The target is a NUDIX hydrolase from Candidatus Bathyarchaeota archaeon, a member of a family best known for cleaving nucleoside diphosphate compounds. Structures and binding outcomes alike are computed here, not measured, so read every effect on binding as a prediction from modelled complexes.

Target sequence: MLLRRNIQLVEERVLFKGRRLVLAERVFASNGAKFKAEVVKFGEAAAIVPIKGDGKIVLINQFRGSLNRWILEVPAGRVNPSESPEETARRELIEEIGYSAEKLTRLASIYMSPGYSDEILHIFLAEDLAYVGVKREKDEIIETIELKLEEAINRCLSEKVADSKTISALFLAQKYLSSPNSQSLLR

Starting binder sequence: GFSLYDLLKNPRKATVLILASRLNDALGEDPDEYKKLRDALFSFLKRKGLTIEDMKKMVEEDGNAEQKAGIEALLAKDLEYYKEFIKESAQ

Predicted structure:
């Protein structure tokens, strides 16, 4: 049995404010003792599992500077201050892979790295896709790969180190699509 | 680019308007992308049961100058192709 102490946040101080990230120090109090933790304040993001009419998932091959590696991922992006997560999902889908979706289903919302970040990721399934093209001014060339859902899962799990948001999204999509209640689109 | 309001409230209209803008951008610049976008728009209209008149109304009511120009050029250039596109799917 674990005894949980009453812990209160008593102070937060910004250590670094960048364009995309805020690093802060938090001071907590528990029964007269204080301790500190660092937090990366990121906010919210949306990730999208885009499924085409032929049952294929559209994934992207993304270069991640933080890892110095190419990573196979679902489309994703940050929620802007004026956006809902659904608005972000639709916008990012168009911007990254050039598809509009008529149907968007929230599958889950998850903490990405609660050990050091407040980031919340909202995961959506996007169905009834229409190609609308990618705007040419985007500097980053994003390669797309289309795989059946099971193949996409297997491909991501075959990586020595896989992307957590992508694995989570693909398994959530698989669970959702296997549910009897999700089959309304088959009618 | 996009109106986030339209993406949430009327995703069909948003799809048409985005394609209209992309068609205008590709016209005279990228023939292969133009054809891909054209086929995507015609397929979308057919799949959703939208007529050419429905599309024209959406663009007239809410389209900007680039979107209107894109659709005007499409109709001038590809209307006969659209008619054949619709017919061929029946065979």
């Amino acid at each position: 049995m674990l005894l949980r102490r009453n812990i209160q946040l008593v102070e937060e101080r910004v250590l670094f404010k960048g364009r995309r990230l805020v690093l802060a120090e938090r001071v907590f109090a528990s029964n007269g003792a204080k301790f500190k933790a660092e937090v990366v304040k990121f906010g919210e993001a949306a990730a999208i599992v885009p499924i085409k009419g032929d049952g294929k998932i559209v994934l992207i091959n993304q270069f991640r500077g933080s890892l110095n590696r190419w990573i196979l991922e679902v489309p994703a992006g940050r929620v802007n201050p004026s956006e809902s997560p659904e608005e972000t999902a639709r916008r990012e889908l168009i911007e990254e892979i050039g598809y509009s979706a008529e149907k968007l289903t929230r599958l889950a919302s998850i903490y990405m790295s609660p050990g050091y970040s407040d980031e919340i990721l909202h995961i959506f399934l996007a169905e009834d896709l229409a190609y609308v093209g990618v705007k040419r001014e985007k500097d980053e060339i994003i390669e797309t790969i289309e795989l059946k859902l099971e193949e996409a899962i297997n491909r991501c799990l075959s990586e020595k180190v896989a992307d957590s948001k992508t694995i989570s999204a693909l398994f959530l999509a698989q669970k959702y699509l296997s549910s009897p209640n999700s089959q309304s689109l088959l009618r | 680019g996009f109106s986030l309001y339209d993406l949430l409230k009327n995703p069909r209209k948003a799809t048409v308007l985005i394609l209209a803008s992309r068609l205008n951008d590709a016209l005279g610049e990228d023939p292969d992308e133009y054809k891909k976008l054209r086929d995507a728009l015609f397929s979308f209209l057919k799949r959703k049961g939208l007529t050419i008149e429905d599309m024209k109304k959406m663009v007239e009511e809410d389209g900007n100058a680039e979107q209107k120009a894109g659709i005007e050029a499409l109709l001038a250039k590809d209307l006969e192709y659209y008619k054949e596109f619709i017919k061929e799917s029946a065979q």

The binder is a small helical protein, and three of its helices meet the target. Helix 1 lies over a target helix: Leu4, Leu7 and Leu8 pack among Glu83, Glu86, Glu87, Arg90, Arg91 and Ile94. In helix 2, Arg12 pairs with the target's Glu102, Thr15 hydrogen-bonds to Ser100, and Ile18 and Leu19 pack on Val132. Arg22, further along, hydrogen-bonds to the backbone of Val132 and Gly133. In helix 3, Lys36, Leu37 and Ala40 pack on Tyr131, while Arg47 and Lys48 form salt bridges with acidic target residues.

Each step below applies its mutations to the reference, meaning the best design so far. A mutation is carried forward only when its step produces a new reference.

Step 1: Leu19Ile and Arg47Met

Q: Describe the change in predicted affinity resulting from Leu19Ile together with Arg47Met.

A: Predicted affinity holds steady, so the reference stays as it is. In helix 2, Ile19 packs on the target's Val132 just as Leu19 does, one greasy side chain replacing another of the same size. In helix 3, Arg47 has a salt bridge with Asp128 and a hydrogen bond to the backbone of Leu129, and Met47 keeps no steady contact with the target. Glu33 now packs on Tyr131. Why losing the Arg47 contacts costs so little in the prediction is not clear from the contacts.

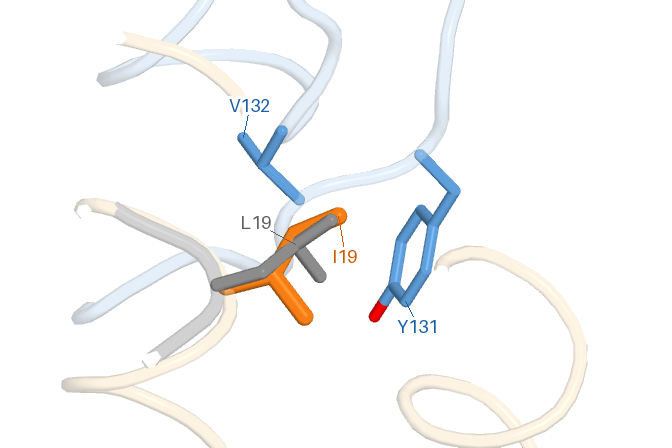
Close-up of Leu19Ile near the target's Tyr131 and Val132, with the old side chain gray, the new one orange and the target's residues blue. In every panel, a dashed line is a polar contact in that particular model; the description keeps to bonds found in a majority of the models.

Step 2: Leu4Ala and Leu8Val

Q: How does predicted binding shift, if at all, with the Leu4Ala, Leu8Val variant of this binder?

A: It shifts upward, plainly, and this variant becomes the new reference. Both positions are in helix 1. Leu4 packs on the target's Glu83, Glu87 and Arg91; Ala4 keeps the two glutamates but gives up Arg91. Val8 stays packed on Glu86 and Glu87, as Leu8 was. Nearby, Leu7 now also reaches Arg91, and Lys48 packs on Glu102. A plausible reason is that smaller greasy side chains suit this strongly charged patch better, though the two mutations are not separated.

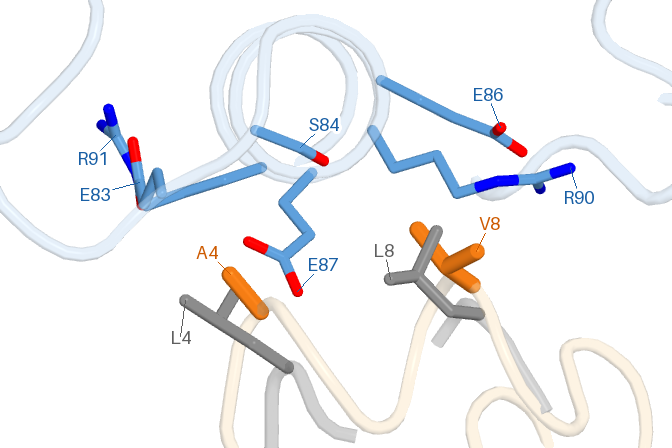
Close-up of Leu4Ala and Leu8Val beside the target's Glu83, Glu86, Glu87, Arg90 and Arg91.

Step 3: Leu7Ile and Val8Asn

Q: Would Leu7Ile with Val8Asn hurt how this binder is predicted to stick to the target?

A: No, there is likely no real effect, and the reference stays. In helix 1, Leu7 packs on the target's Arg90, Arg91 and Ile94; Ile7 keeps Arg90 and Ile94 but not Arg91. Val8 packs on Glu86 and Glu87, and Asn8 holds both while adding a hydrogen bond and packing to Arg90. Pro11 also comes to pack on Glu102. The new polar contact brings no predicted gain, perhaps because it is offset by what changes at position 7.

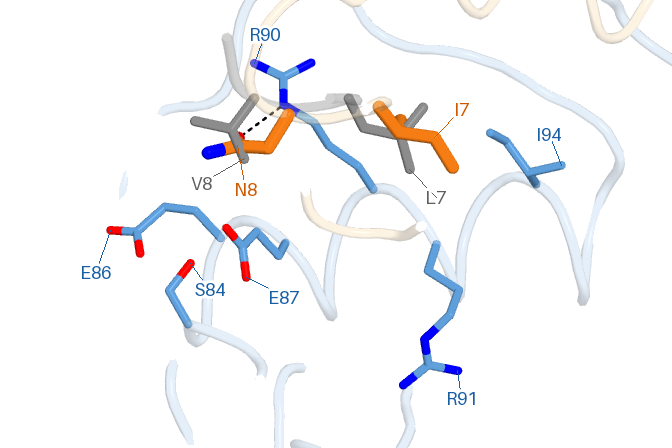
Close-up of Leu7Ile and Val8Asn beside the target's Glu86, Glu87, Arg90, Arg91 and Ile94.

Step 4: Arg22Gln and Lys48Leu

Q: Describe the change in predicted affinity resulting from Arg22Gln together with Lys48Leu.

A: Predicted affinity falls a long way, and the reference is kept. Arg22, in helix 2, uses its side chain to hydrogen-bond to the backbone of the target's Val132 and Gly133, and it packs on Val134 and Lys135. Lys48, in helix 3, forms salt bridges with Glu102 and Asp128. With both replaced, the model no longer settles on a reliable arrangement, so new contacts cannot be read. Each mutation removes a positive charge, which probably matters most at Lys48, since its partners are acidic. The step cannot divide the blame.

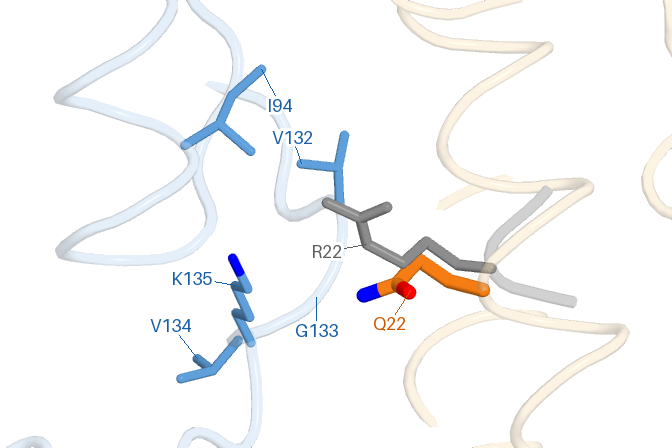
Close-up of Arg22Gln near the target's Ile94, Val132, Gly133, Val134 and Lys135.

Step 5: Arg22His and Ala40Met

Q: Could you say how predicted binding shifts, if it does, with the Arg22His, Ala40Met variant?

A: It shifts downward, by a large margin, so neither mutation is carried forward. Arg22 again starts out hydrogen-bonded to the backbone of the target's Val132 and Gly133. Ala40, in helix 3, packs on Tyr131 with a very small side chain. Once more the modelled complex loses its dependable pose, leaving no contacts to compare. His22 is shorter than arginine and may not reach the same loop, while Met40 is much bulkier than alanine; either could contribute.

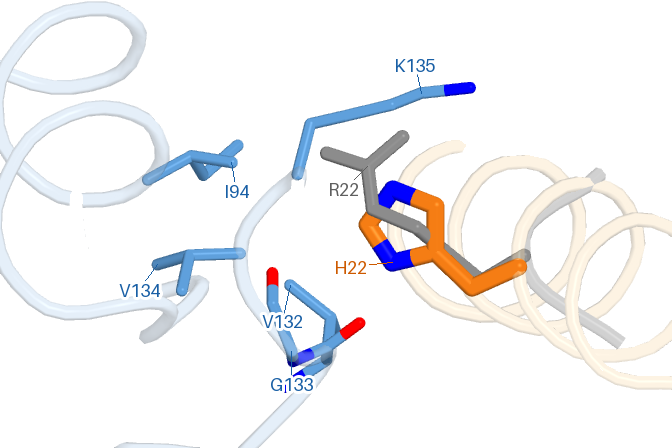
Close-up of Arg22His near the target's Ile94, Val132, Gly133, Val134 and Lys135.

Step 6: Lys36Arg

Q: Would Lys36Arg hurt how this binder is predicted to hold the target?

A: No, likely no real effect; the reference is unchanged. Position 36 is in helix 3, where lysine packs on the target's Tyr131. Arginine does the same and keeps the positive charge, which fits the level result. Phe2, at the other end of the binder's contact surface, also comes to pack on Arg91, with no visible benefit in the prediction.

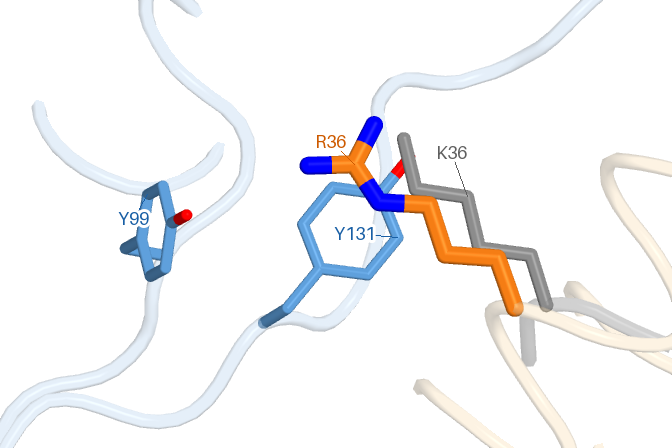
Close-up of Lys36Arg near the target's Tyr99 and Tyr131.

Step 7: Tyr5Phe

Q: Describe the change in predicted affinity resulting from Tyr5Phe.

A: Predicted affinity holds steady, and the reference keeps Tyr5. This helix 1 residue packs on the target's Glu87. Phe5 is still aromatic but lacks the hydroxyl group, and it makes only marginal contact with that glutamate. Since weakening the contact changes so little, Tyr5 itself probably contributes little to the predicted binding.

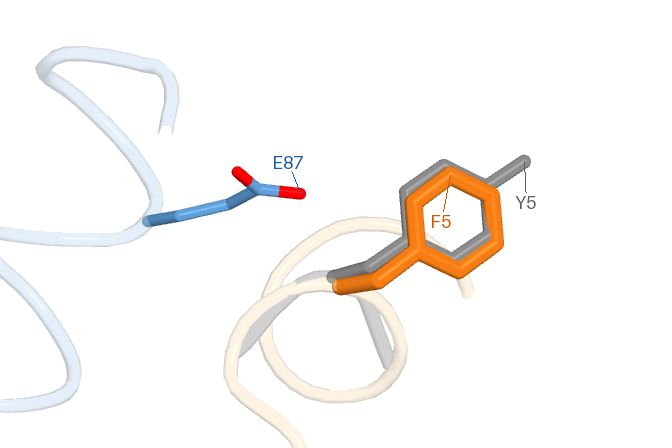
Close-up of Tyr5Phe near the target's Glu87.

Step 8: Arg22Trp

Q: What happens to predicted binding, if anything, with the Arg22Trp variant of this binder?

A: It shifts downward, and severely; the reference stands. Here position 22 changes alone, so the result belongs to this mutation. Arg22 hydrogen-bonds to the backbone of the target's Val132 and Gly133 and packs on Val134 and Lys135. Tryptophan is large but uncharged, and the model finds no trustworthy pose with it. The likely inference is that bulk cannot stand in for arginine's long, polar, charged side chain at this loop.

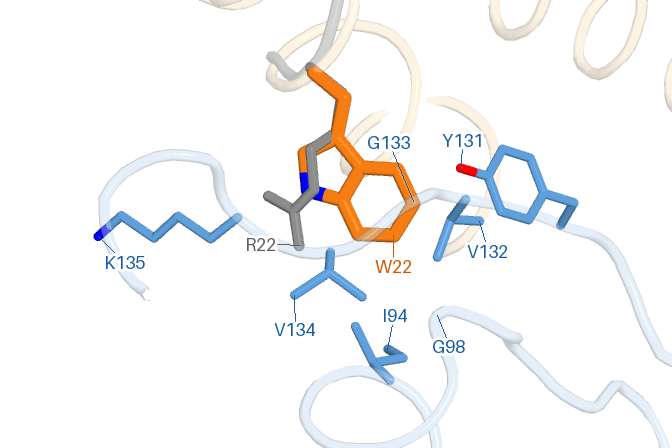
Close-up of Arg22Trp, laid onto the earlier design's pose, near the target's Tyr131, Val132, Gly133, Val134 and Lys135.

Step 9: Asp25Asn and Arg47Tyr

Q: Would Asp25Asn with Arg47Tyr hurt how this binder is predicted to stick to the target?

A: Yes, it is predicted to hurt, plainly though not drastically, and the reference stays. Asp25, near the end of helix 2, has no steady contact with the target, and neither does Asn25. The visible change is in helix 3: Arg47 bridges to Asp128 and hydrogen-bonds to the backbone of Leu129, whereas Tyr47 only grazes Asp128. Losing a positive charge opposite an acidic residue may be part of the cause. Yet Met47 also lost these contacts, in Step 1, without a predicted penalty, so that cannot be the whole story.

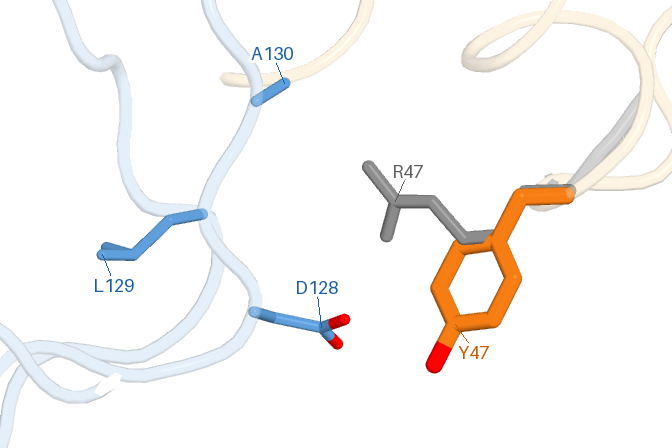
Close-up of Arg47Tyr near the target's Asp128, Leu129 and Ala130.

Step 10: Tyr5His

Q: Describe the change in predicted affinity resulting from Tyr5His.

A: Predicted affinity rises, a plain gain, and His5 enters the reference. In helix 1, Tyr5 packs on the target's Glu87; His5 hydrogen-bonds to it instead. Histidine is polar and can carry a positive charge, so it probably suits an acidic neighbor better than tyrosine or phenylalanine does. The mutation is tested alone, so the predicted gain can be assigned to it.

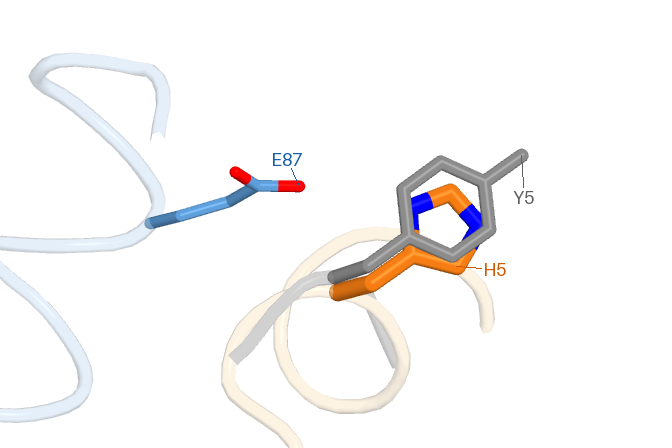
Close-up of Tyr5His near the target's Glu87.

Step 11: Ala4His and Arg47Trp

Q: In which direction, if any, does predicted binding shift with the Ala4His, Arg47Trp variant?

A: It shifts downward, plainly, and the reference is retained. In helix 1, Ala4 packs on the target's Glu83 and Glu87; His4 hydrogen-bonds to Glu83 and packs on Arg91. In helix 3, Trp47 packs on Asp128 and Leu129 but lacks arginine's salt bridge with Asp128. Elsewhere, Leu37 no longer packs on Tyr131 and Val132, and Lys48 loses its bridge to Asp128. The weakened helix 3 contacts fit the decline, but which mutation causes it remains open.

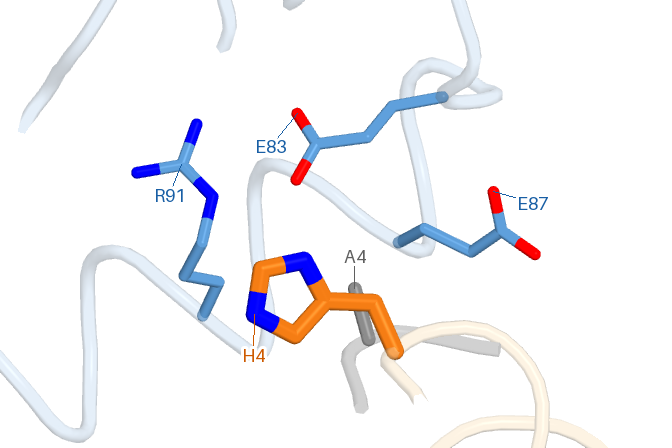
Close-up of Ala4His near the target's Glu83, Glu87 and Arg91.

Step 12: Thr15Trp and Asp25Glu

Q: Would Thr15Trp with Asp25Glu hurt this binder's predicted grip on the target?

A: Yes, it is predicted to hurt, and badly, so the reference does not change. In helix 2, Thr15 hydrogen-bonds to the target's Ser100. Trp15 keeps that bond and also packs on Ser100, Glu102 and Ala130. Glu25 packs on Lys135 and Arg136 and hydrogen-bonds to the backbone of Arg136, where Asp25 makes only slight contact. Against these gains, Arg12 loses its salt bridge and packing with Glu102, and Leu37 leaves Val132. Tryptophan's bulk may disturb its surroundings, but the contacts alone do not explain so large a predicted drop.

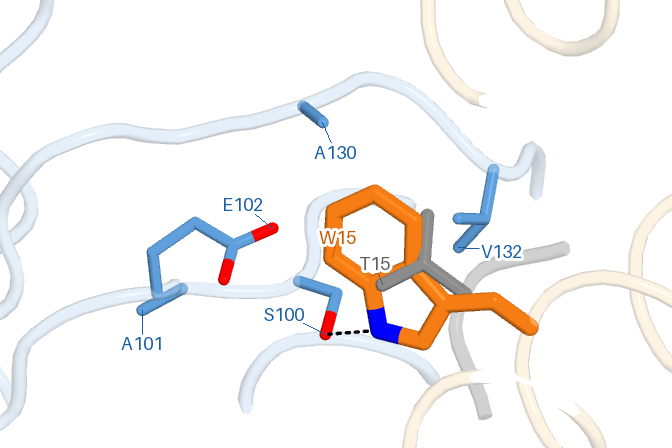
Close-up of Thr15Trp near the target's Ser100, Ala101, Glu102, Ala130 and Val132.

Step 13: Phe2Tyr and Asp30Glu

Q: Describe the change in predicted affinity resulting from Phe2Tyr together with Asp30Glu.

A: Predicted affinity holds steady, and the reference stays put. Phe2, in the loop before helix 1, packs on the target's Ile94, and the similarly aromatic Tyr2 does too. Asp30, in the loop between helices 2 and 3, has no steady contact; Glu30 gains packing and a salt bridge with Arg136. The charges are well matched, yet the prediction shows no benefit, and the contacts do not say why.

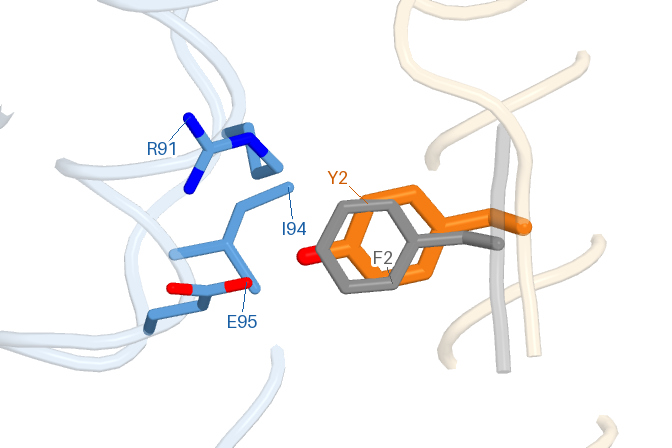
Close-up of Phe2Tyr near the target's Arg91, Ile94 and Glu95.

Step 14: Arg12Ser and Lys48Asn

Q: Does predicted binding shift, and which way, with the Arg12Ser, Lys48Asn variant of this binder?

A: It shifts downward, plainly, and both original residues remain in the reference. Arg12, in helix 2, packs on and bridges to the target's Glu102; Ser12 has no steady contact. Lys48, in helix 3, bridges to Glu102 and Asp128, while Asn48 manages only a hydrogen bond to Glu102. Arg47 also loses its bridge to Asp128, although Arg22 gains a hydrogen bond to the backbone of Val134. Removing two positive charges beside acidic residues likely accounts for much of the decline, in shares that cannot be separated.

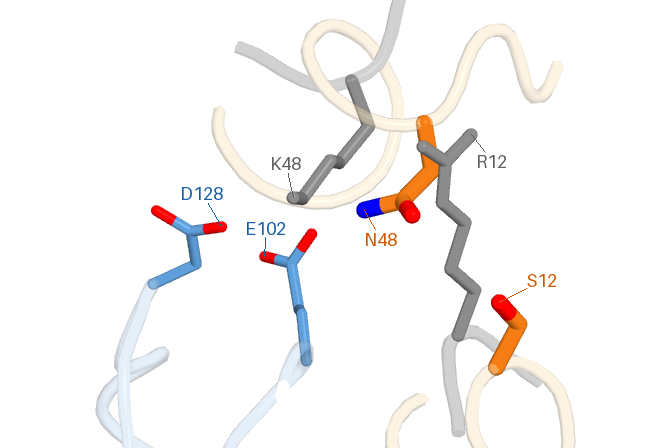
Close-up of Arg12Ser and Lys48Asn near the target's Glu102 and Asp128.

Step 15: Leu7Asp and Glu33Asn

Q: Would Leu7Asp with Glu33Asn hurt how this binder is predicted to stick to the target?

A: Yes, a plain loss is predicted, and the reference is kept. In helix 1, Leu7 packs on the target's Arg90 and Ile94, but Asp7 scarcely meets either. In helix 3, Glu33 hydrogen-bonds to Tyr131, and Asn33 makes only marginal contact there. Ala4 also leaves Glu83, and Leu37 leaves Tyr131 and Val132, while Pro11 gains packing on Glu102. A charged aspartate is probably a poor match for greasy Ile94, though Glu33Asn may share the blame.

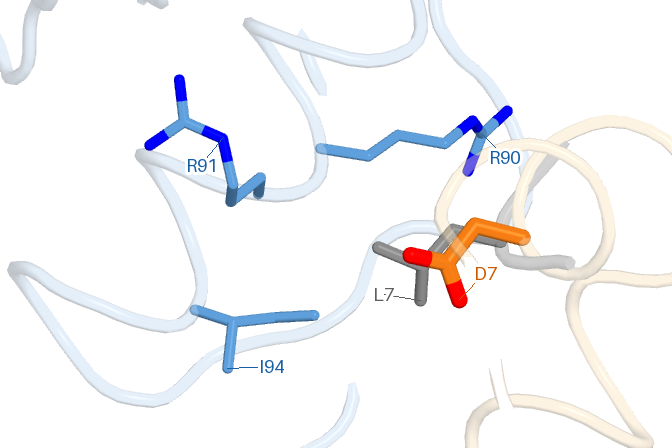
Close-up of Leu7Asp near the target's Arg90, Arg91 and Ile94.

Step 16: Lys36Arg and Ala40Ser

Q: Describe the change in predicted affinity resulting from Lys36Arg together with Ala40Ser.

A: Predicted affinity rises plainly, and both mutations join the reference. In helix 3, Arg36 packs on the target's Tyr131 as Lys36 does. Ser40 also keeps its predecessor's packing on Tyr131, and its side chain adds a hydrogen bond to that residue's backbone. Thr15 now packs on Ser100 as well. Lys36Arg alone made no real difference in Step 6, so Ala40Ser probably supplies much of the gain, perhaps through its small polar side chain. That earlier test used a reference with Tyr5, so the inference is not airtight.

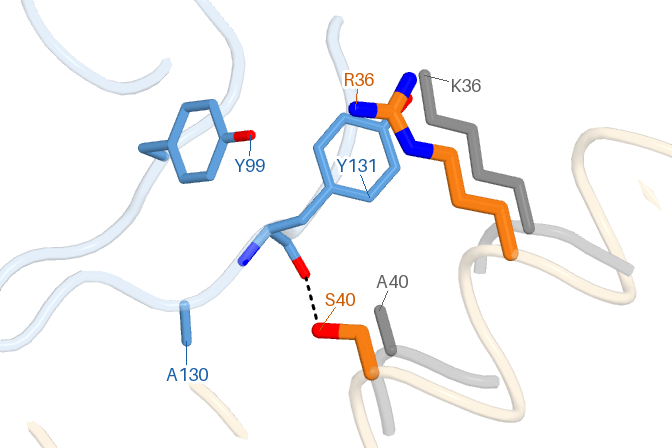
Close-up of Lys36Arg and Ala40Ser near the target's Tyr99, Ala130 and Tyr131.

The final design

The reference after Step 16 is the best design overall, and its predicted binding is far better than the starting design's. It carries Leu4Ala, Tyr5His, Leu8Val, Lys36Arg and Ala40Ser.

Final binder sequence: GFSAHDLVKNPRKATVLILASRLNDALGEDPDEYKRLRDSLFSFLKRKGLTIEDMKKMVEEDGNAEQKAGIEALLAKDLEYYKEFIKESAQ

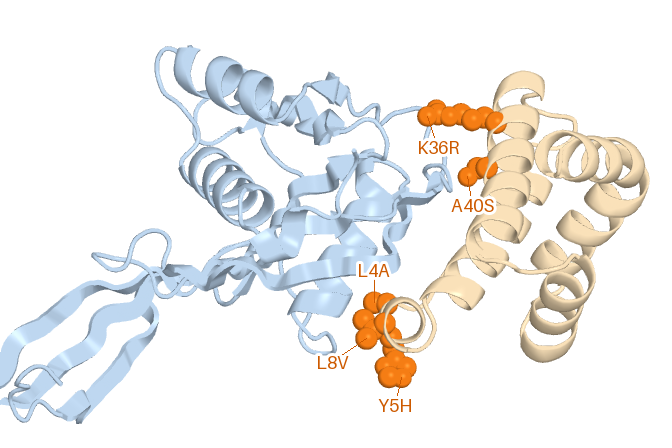
The whole final complex, with the target pale blue, the binder pale orange and the side chains that differ from the start shown as orange spheres.

What this target wants from a binder

Q: Which positions carry the predicted interface, what does each need, and what is best avoided?

A: Arg22 is the clearest requirement. The predictions favor keeping arginine against the target's Val132 to Lys135 loop: tryptophan fails there on its own, and glutamine and histidine fail in company.

Facing the target's Glu102 and Asp128, the predictions favor positive charge at Arg12 and Lys48, although neither was tested alone. Arg47 is less certain: tyrosine and tryptophan appear in weaker variants, while methionine appears in one that holds level.

On helix 1, they favor small greasy residues at 4 and 8, a greasy residue at 7 facing Ile94, and histidine at 5 beside Glu87. Aspartate at 7 looks unwise, with the doubt that Glu33 changed too.

Around Tyr131, they favor arginine or lysine at 36 and a small residue at 40, with serine the likely improvement over alanine. Leu37 packs there too, but was never mutated. At 15, threonine looks safer than tryptophan.

Finally, added contacts are not enough: Trp15 and Glu30 both gained them without any predicted benefit.